# Fitting a nanobody to an archaeal OB-fold protein

A binder at this site has to cover nonpolar side chains that lie among charged groups and a polar loop. Shielding a greasy surface from water is favorable, but shielding a charge or a hydroxyl is costly unless it finds a new partner. The problem is to suit each side chain to its own small part of this mixed surface.

The target is a Zn-ribbon domain-containing OB-fold protein from a Nitrososphaerota archaeon, and the binder is a 119-residue nanobody. All structures and binding effects described here are computed predictions, and none is a measurement.

Target sequence: MTIKERLTSLRDARTWEDKIPFHYEYTAGEAGERFLRGLIDGKILGARCENCQLTYLPPKMYCTNCFREIASFRDLGLKGRIAALTEAYVDFAGERVEKPYLIAFVTFADAKGGIIQRVTGSKPRIGSRVVARLKPRERRTGAITDILSFVVER

Starting nanobody: QVQLVESGGGLVQPGGSLRLSCAASGSSSIFNLMGWYRQAPGEQRESVASMTRFGRTTYADSVKGRFTISRDNAKNTVALQMNSLKPEDTAVYYCHAELAEFIFLFEYWGQGTQVTVSS

Predicted complex (target, then binder):
Amino acid sequence: MTIKERLTSLRDARTWEDKIPFHYEYTAGEAGERFLRGLIDGKILGARCENCQLTYLPPKMYCTNCFREIASFRDLGLKGRIAALTEAYVDFAGERVEKPYLIAFVTFADAKGGIIQRVTGSKPRIGSRVVARLKPRERRTGAITDILSFVVER
Amino acid sequence: QVQLVESGGGLVQPGGSLRLSCAASGSSSIFNLMGWYRQAPGEQRESVASMTRFGRTTYADSVKGRFTISRDNAKNTVALQMNSLKPEDTAVYYCHAELAEFIFLFEYWGQGTQVTVSS
């Protein structure tokens, strides 16, 4: 059982690049650590380039517009929108699941990029408003899985 | 493929000390949580101590001040220093780890090591 087997099971989601904007920043550098620590506090943090007034999610170490190091972070809130959506038919081990589940790329106002996570709720579709549902604070460990899912608002 | 192997259990007199150790193999990723559970005969498995990858610790009330958890993220190991042991600490101790991969959370368990506190 490998991580590769999981990724091949997400063939429908390959409209996102293999280099999903926030994936490797979760594990690299101070910006990734800040993002993960923010989840413990119930916050989704973006990195803010004050020079360009651009905010990046996941947080980046450097601004892609002016190339300066980013030292500022902003709480983007828990409300976002589905920008891309796919059904997944396999579990982590590559085995077919009986009930498909939905994975979305969720974007936030005033930020470039977004978060990939499970989405639940009534009739999720591109453009749906969603709210992050987090684990109780005492159960958070500083991982993307601290977000249980994004839930569609009515 | 991920395996957790405990060591350090045994028989000790009340008031004594033991150090449990757990090494993880089969993963190059840092576990977001590692820790210890225990189960005495006829009882439910209970959390003893845990530590996140960022160093935040949680202890069961019954062991606070007597047990100390530590981790080495580079080696993927977790240890439990158990001091001032009591007969009620007698149990099988299980190493536990959580790994977040992408949007998935995985739990892993060791086979357990027996700790017996008896005169």
């Amino acid at each position: 059982m490998t991580i590769k087997e999981r990724l091949t099971s997400l063939r429908d989601a390959r409209t996102w690049e293999d280099k999903i904007p926030f994936h490797y920043e979760y594990t690299a550098g101070e910006a990734g650590e800040r993002f993960l620590r923010g989840l413990i506090d119930g916050k989704i943090l973006g990195a803010r380039c004050e020079n360009c007034q651009l905010t990046y999610l996941p947080p980046k170490m450097y601004c892609t517009n002016c190339f300066r190091e980013i030292a500022s972070f902003r709480d983007l809130g828990l409300k976002g929108r589905i920008a891309a959506l796919t059904e997944a038919y396999v579990d982590f081990a590559g085995e077919r699941v009986e009930k498909p589940y939905l994975i979305a790329f969720v974007t936030f106002a005033d930020a470039k990029g977004g978060i990939i996570q499970r989405v639940t709720g009534s009739k999720p579709r591109i453009g749906s408003r969603v709210v992050a549902r987090l684990k109780p604070r005492e159960r958070r460990t500083g991982a993307i899985t601290d977000i249980l899912s994004f839930v569609v608002e009515r | 493929q991920v395996q957790l192997v405990e060591s350090g259990g045994g028989l000790v007199q009340p008031g004594g000390s033991l150090r449990l150790s757990c090494a993880a193999s089969g993963s190059s990723s840092i576990f977001n949580l590692m820790g210890w559970y225990r189960q005495a005969p006829g009882e439910q498995r209970e959390s003893v101590a845990s530590m996140t990858r960022f160093g935040r610790t949680t202890y069961a009330d019954s062991v606070k001040g007597r047990f100390t958890i530590s981790r080495d993220n580079a080696k993927n190991t977790v240890a439990l220093q158990m001091n001032s042991l009591k007969p009620e600490d007698t149990a099988v101790y299980y190493c536990h780890a959580e790994l977040a991969e992408f949007i998935f959370l995985f739990e892993y368990w060791g086979q357990g090591t027996q700790v017996t506190v008896s005169s």

Residues are numbered sequentially along each chain, without an antibody numbering scheme. Each mutant is made from the running best and compared with it, beginning with the starting nanobody.

## The edge of CDR1

What does a positive charge do at the binder's position 28? S28K replaces a CDR1 serine that has no lasting contact with the target. Predicted binding is about the same, so the serine stays. The lysine finds no steady partner either, and probably remains in water.

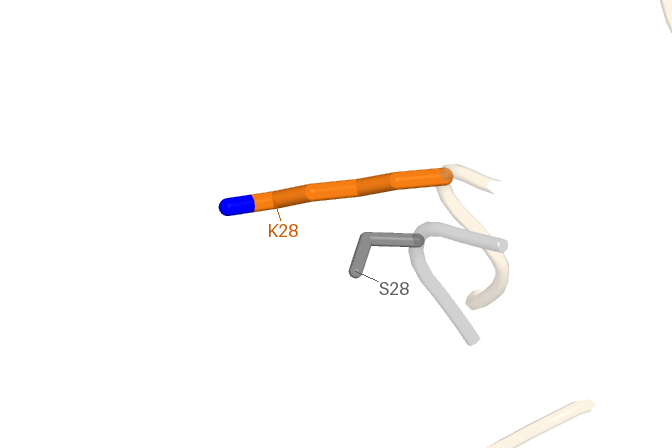
S28K is shown with no target residue near enough to draw; in the close-ups, the old side chain is gray, the new one orange and target residues blue. In every panel, a dashed line is a polar contact in that particular model; the discussion ignores those that don't recur across predictions.

## CDR3 and the surface beneath it

How does an aromatic ring fare against a threonine? L105F changes the CDR3 leucine that rests on the target's T145. The mutant is a poorer predicted binder and is set aside. Its position on the target is uncertain, so no new contacts can be described, but a rigid ring may fit this spot less easily than leucine.

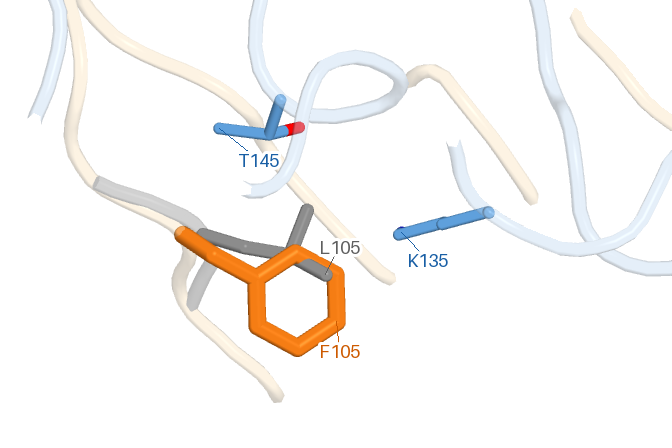
L105F is shown with the target's K135 and T145.

What happens when the next residue trades its ring for an acid? F106E alters a binder phenylalanine lying against the target's F92. The substitution is expected neither to help nor to hurt, and is not kept. The glutamate still touches F92, presumably through its methylene groups, while the binder's F104 gains contact with the target's D91. A ring seems optional at position 106.

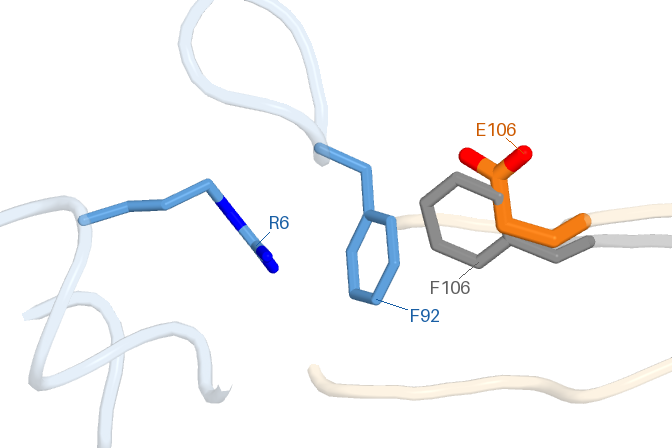
F106E is shown with the target's R6 and F92.

Can one ring stand in for another at position 102? In F102H, histidine replaces the binder phenylalanine that meets I116 on a target strand. This is expected to hurt, and phenylalanine remains. The mutant has no reliably modelled placement. Histidine is smaller and more polar, and its nitrogens would get no hydrogen bonds from an isoleucine side chain, which may explain the loss.

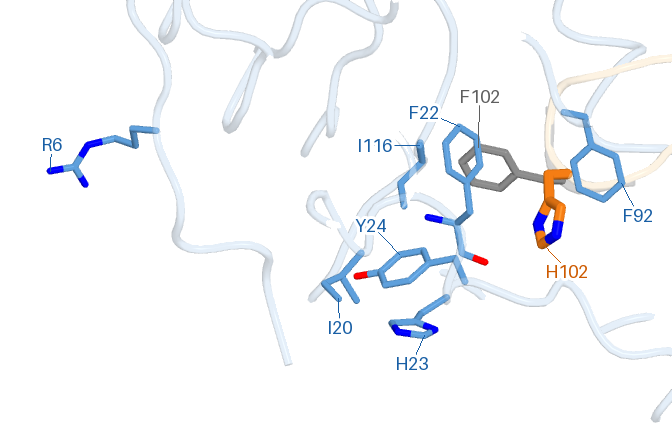
F102H is shown with target residues including F22, Y24, F92 and I116.

How does a polar amide do at position 103? The binder's I103 sits against the target's Q117 and the target's own I103, and I103Q turns it into glutamine. The result is a poorer predicted binder, which is dropped. The modelled complex is too uncertain to read, though a plausible cause is that the amide gives up water without finding adequate partners.

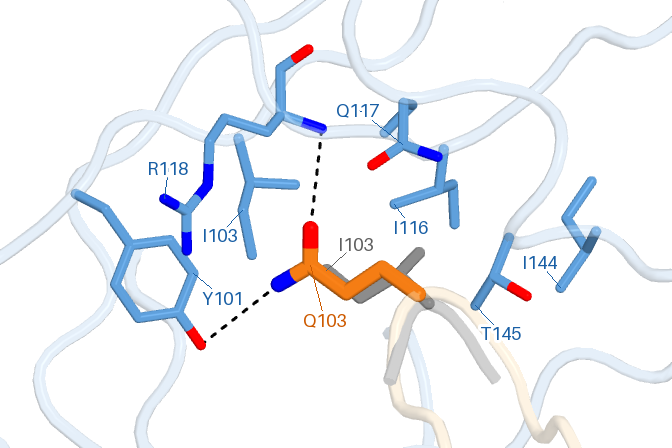
I103Q is shown with target residues including I103, Q117 and R118.

What if the same residue changes only its branching? I103L puts leucine in place of the isoleucine that touches the target's I103 and Q117. Predicted binding is essentially level, and the running best keeps isoleucine. Leucine reaches the same target residues. Together with the glutamine mutant, this suggests that nonpolar character matters more here than exact shape.

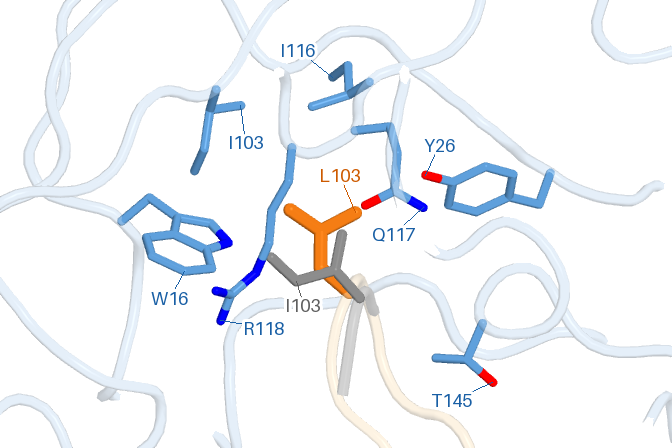
I103L is shown with target residues including W16, I103 and Q117.

What does tryptophan do at position 105? L105W places the largest side chain where the binder's leucine meets the target's T145. It is expected to hurt and is not carried forward. As with phenylalanine, no dependable arrangement of the complex emerges, strengthening the inference that large rings suit this position badly.

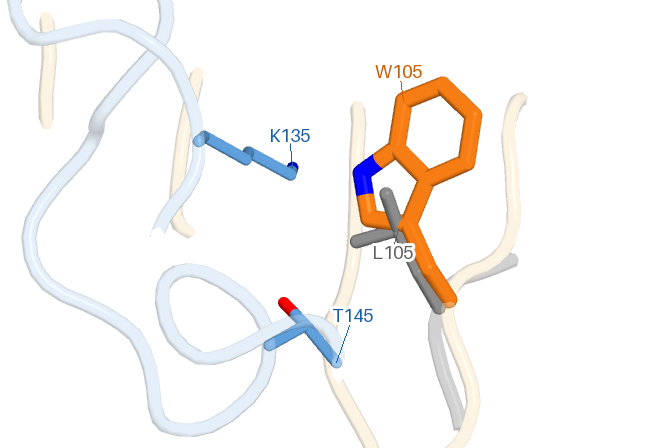
L105W is shown with the target's K135 and T145.

## CDR1 and CDR2 around the target's T141 loop

How does the loop respond to a tyrosine from CDR1? L33Y replaces a binder leucine that leans on the target's T141. This mutant is a poorer predicted binder, so leucine stays. Its contacts cannot be assigned with confidence, but the longer, stiffer side chain may crowd the loop.

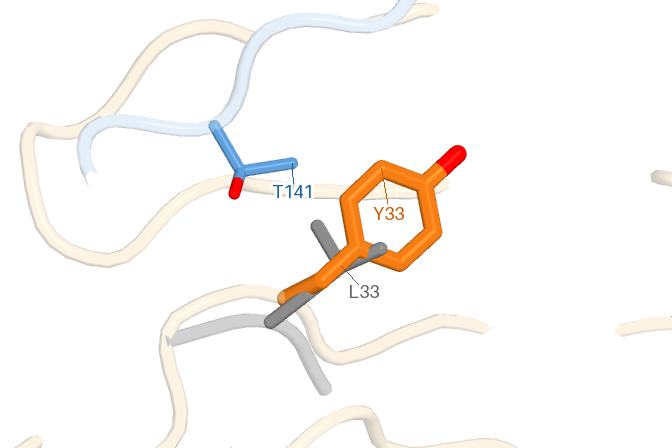
L33Y is shown with the target's T141.

What about an arginine from CDR2? The binder's T52 also touches the target's T141, and T52R makes it long and positively charged. The substitution is expected to hurt and is discarded. With no trustworthy placement for the mutant, the reason is tentative. Arginine may be too long for the space, and its charge may be unwelcome beside a loop that carries the target's R139 and R140.

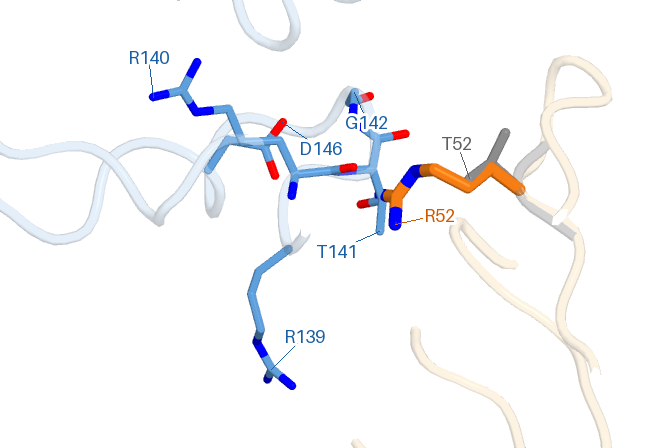
T52R, laid onto the earlier design's pose, is shown with target residues including R139, R140 and T141.

What follows from exchanging an amide for a thioether? N32M removes the CDR1 asparagine that hydrogen-bonds to the target's T141 and lies against its A143. A poorer predicted binder results, and asparagine is retained. How the mutant would sit on the target is unclear. Methionine is both longer and a much weaker hydrogen-bond partner, so either size or chemistry could be responsible.

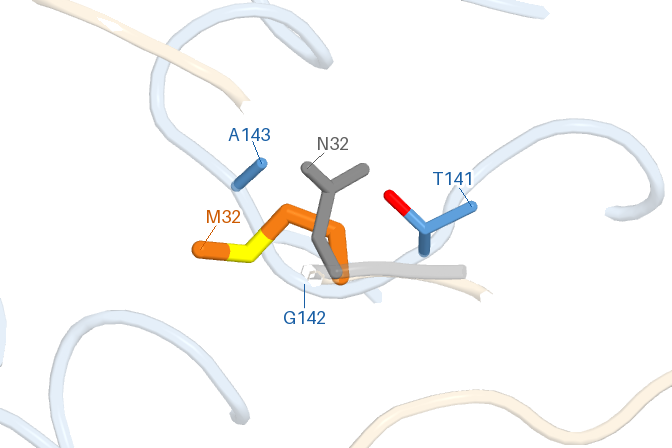
N32M is shown with the target's T141, G142 and A143.

## The flanks of CDR3 and the edge of CDR1

Which does the target's F92 prefer at binder position 101, an acid or a hydrocarbon? E101I changes the CDR3 glutamate lying against that ring to isoleucine. The mutant is a better predicted binder and becomes the running best. Isoleucine keeps the F92 contact, probably covering the ring without the cost of drawing a charge out of water. Elsewhere, the binder's R56 gains a hydrogen bond to the backbone of the target's E138, while the binder's N32 loses its bond to the target's T141. That particular bond is apparently not indispensable.

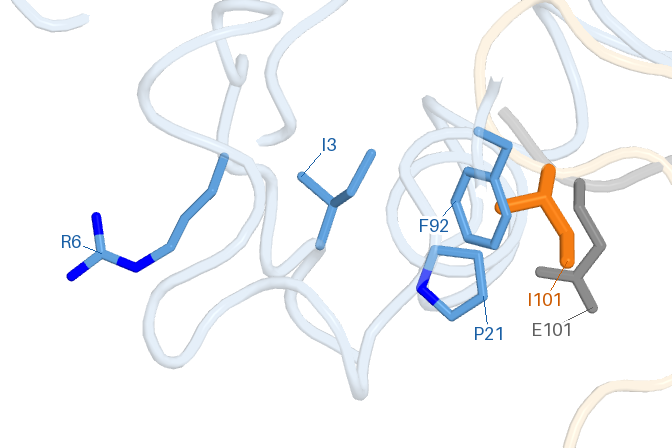
E101I is shown with the target's I3, R6, P21 and F92.

How does a short acid fare at position 105? L105D, made in the design carrying E101I, replaces the binder leucine on the target's T145 with aspartate. It is expected to help, and the running best now carries both substitutions. The aspartate still rests on T145, hydrogen-bonds to it and forms a salt bridge with the target's K135. The binder's N32 also regains its hydrogen bond to the target's T141 and nestles against that residue. The likely lesson is that a compact carboxylate satisfies a hydroxyl and a positive charge that leucine and the aromatic rings cannot pair with in this way.

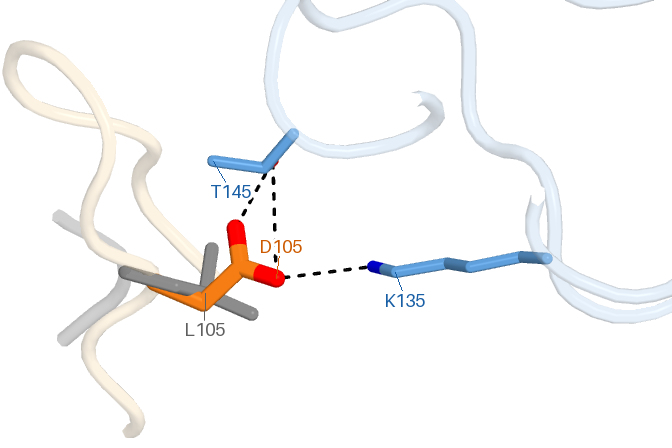
L105D is shown with the target's K135 and T145.

What does lysine at position 28 do with CDR3 altered? S28K is made in the new running best, where the binder's serine still has no stable target contact. The mutant is neither a better nor a poorer predicted binder, and is left behind. The lysine again settles on nothing in the target.

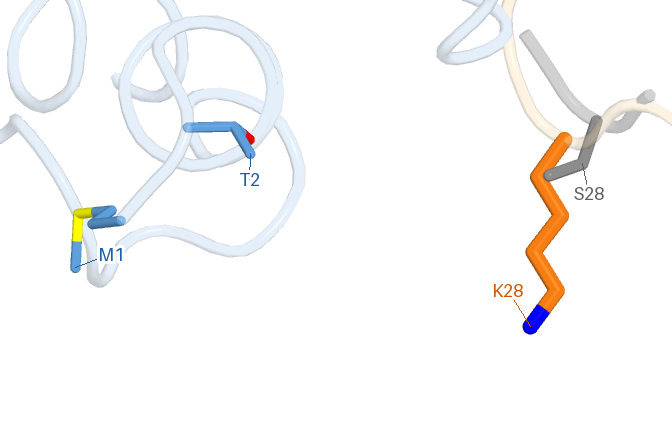
S28K is shown with the target's M1 and T2.

How does histidine compare with the new aspartate? D105H replaces the binder residue that pairs with the target's K135 and hydrogen-bonds to its T145. This is expected to hurt, so aspartate stays. Histidine only grazes those residues. The binder's N32 loses its hold on the target's T141 and A143, although the binder's F104 picks up the target's I20. Polarity alone seems insufficient at position 105, where the predictions point to a small, negatively charged group.

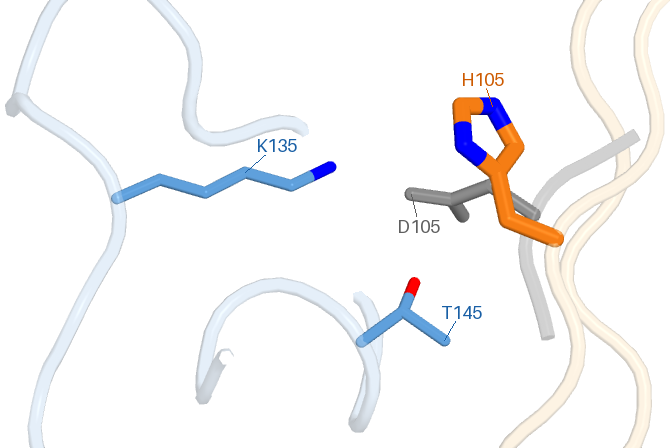
D105H is shown with the target's K135 and T145.

Does the hydroxyl at position 28 matter? S28A removes it from the binder's serine, which makes no persistent contact with the target. Predicted binding hardly moves, and the running best is unchanged. Alanine also stays clear of the target, consistent with a position outside the working interface.

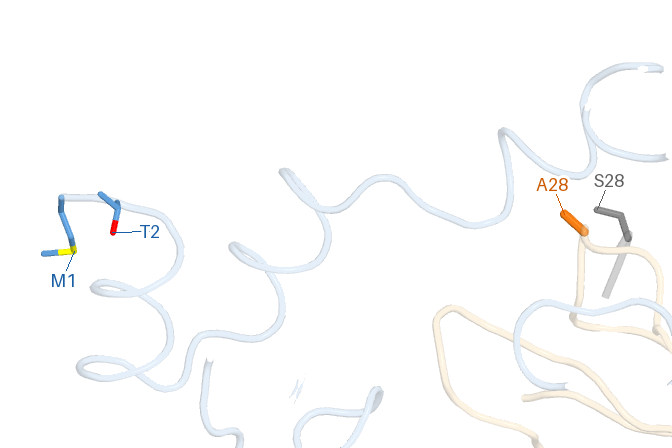
S28A is shown with the target's M1 and T2.

## CDR2 and CDR1 against the loop and helix

What does a nonpolar branch do at position 52? T52I swaps the hydroxyl of the binder threonine touching the target's T141 for an ethyl group. This gives a better predicted binder, and T52I joins E101I and L105D in the running best. Isoleucine touches the same target residue, so the contacts alone do not explain the gain. It may fill the space more snugly while keeping threonine's branched shape, which the long, charged arginine lacks.

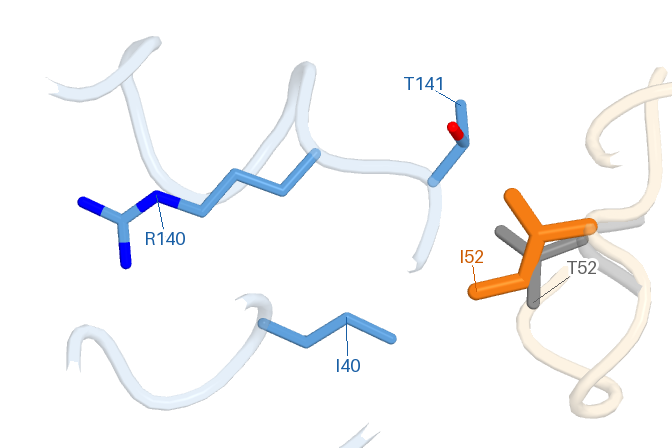
T52I is shown with the target's I40, R140 and T141.

What does an added hydroxyl do beside the helix? F54Y modifies the CDR2 ring that lies across the target's helical E33, L36 and R37 and its loop residue G142. No appreciable change in binding is predicted, and phenylalanine stays. Tyrosine hydrogen-bonds to E33 and still touches R37 and G142, but no longer L36. The binder's N32 also loses its bond to the target's T141 and its contact with A143. The gains and losses may simply cancel.

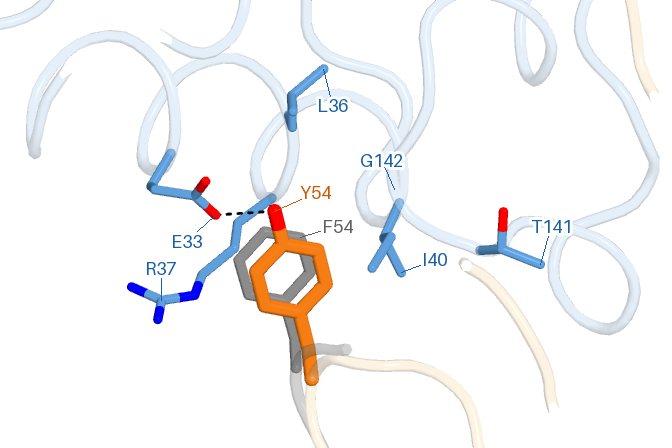
F54Y is shown with target residues including E33, L36, R37 and G142.

How does a smaller side chain do at position 33? L33T puts threonine in place of the binder leucine resting on the target's T141. It is expected to make little difference and is not adopted. Threonine only brushes T141, and the binder's R56 loses a hydrogen bond to the backbone of the target's R137. Given the tyrosine result, this position seems to tolerate shrinking more readily than growing.

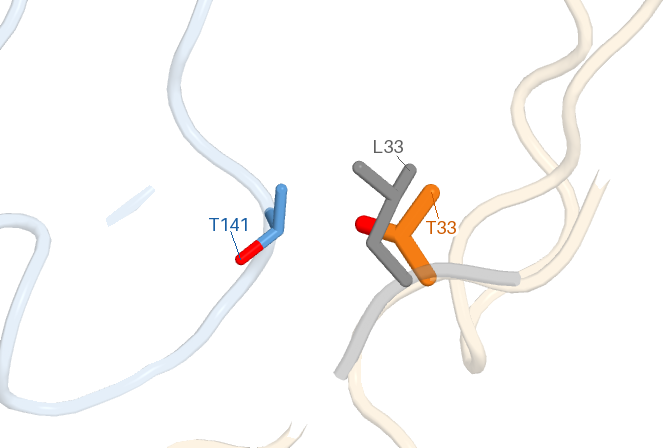
L33T is shown with the target's T141.

## The whole interface

The best design overall carries T52I, E101I and L105D. It is a far better predicted binder than the starting nanobody, and its interface is modelled with confidence.

Final nanobody: QVQLVESGGGLVQPGGSLRLSCAASGSSSIFNLMGWYRQAPGEQRESVASMIRFGRTTYADSVKGRFTISRDNAKNTVALQMNSLKPEDTAVYYCHAELAIFIFDFEYWGQGTQVTVSS

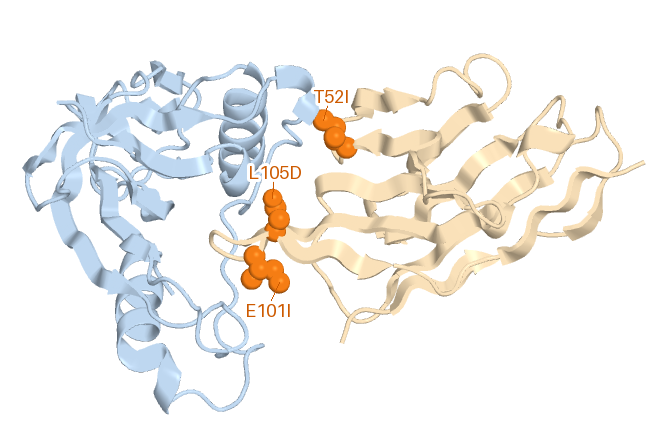
The final complex is shown with the target in pale blue, the binder in pale orange and the side chains that differ from the start as orange spheres.

What does this target want from a binder? In CDR3, the predictions favor nonpolar side chains at positions 101 to 103: isoleucine against the target's F92, phenylalanine against its I116, and isoleucine or leucine against its I103 and Q117. The binder's F104, never substituted, extends that surface over the target's F92, Y101 and R118. Position 105 favors aspartate, which pairs with the target's K135 and T145.

Around the target's T141, the predictions favor compact binder residues: asparagine at 32, leucine or threonine at 33, and isoleucine at 52. Position 54 accepts phenylalanine or tyrosine against the helix. In the final model, the binder's R53 forms a salt bridge with the target's E33, and the binder's R56 hydrogen-bonds to the backbone of the target's R137, E138 and R140, though no mutant tests either arginine.

Binder positions 28 and 106 appear indifferent to the substitutions tried. The predictions argue against rings at 105, more polar replacements at 102 and 103, and long or bulky side chains at 32, 33 and 52.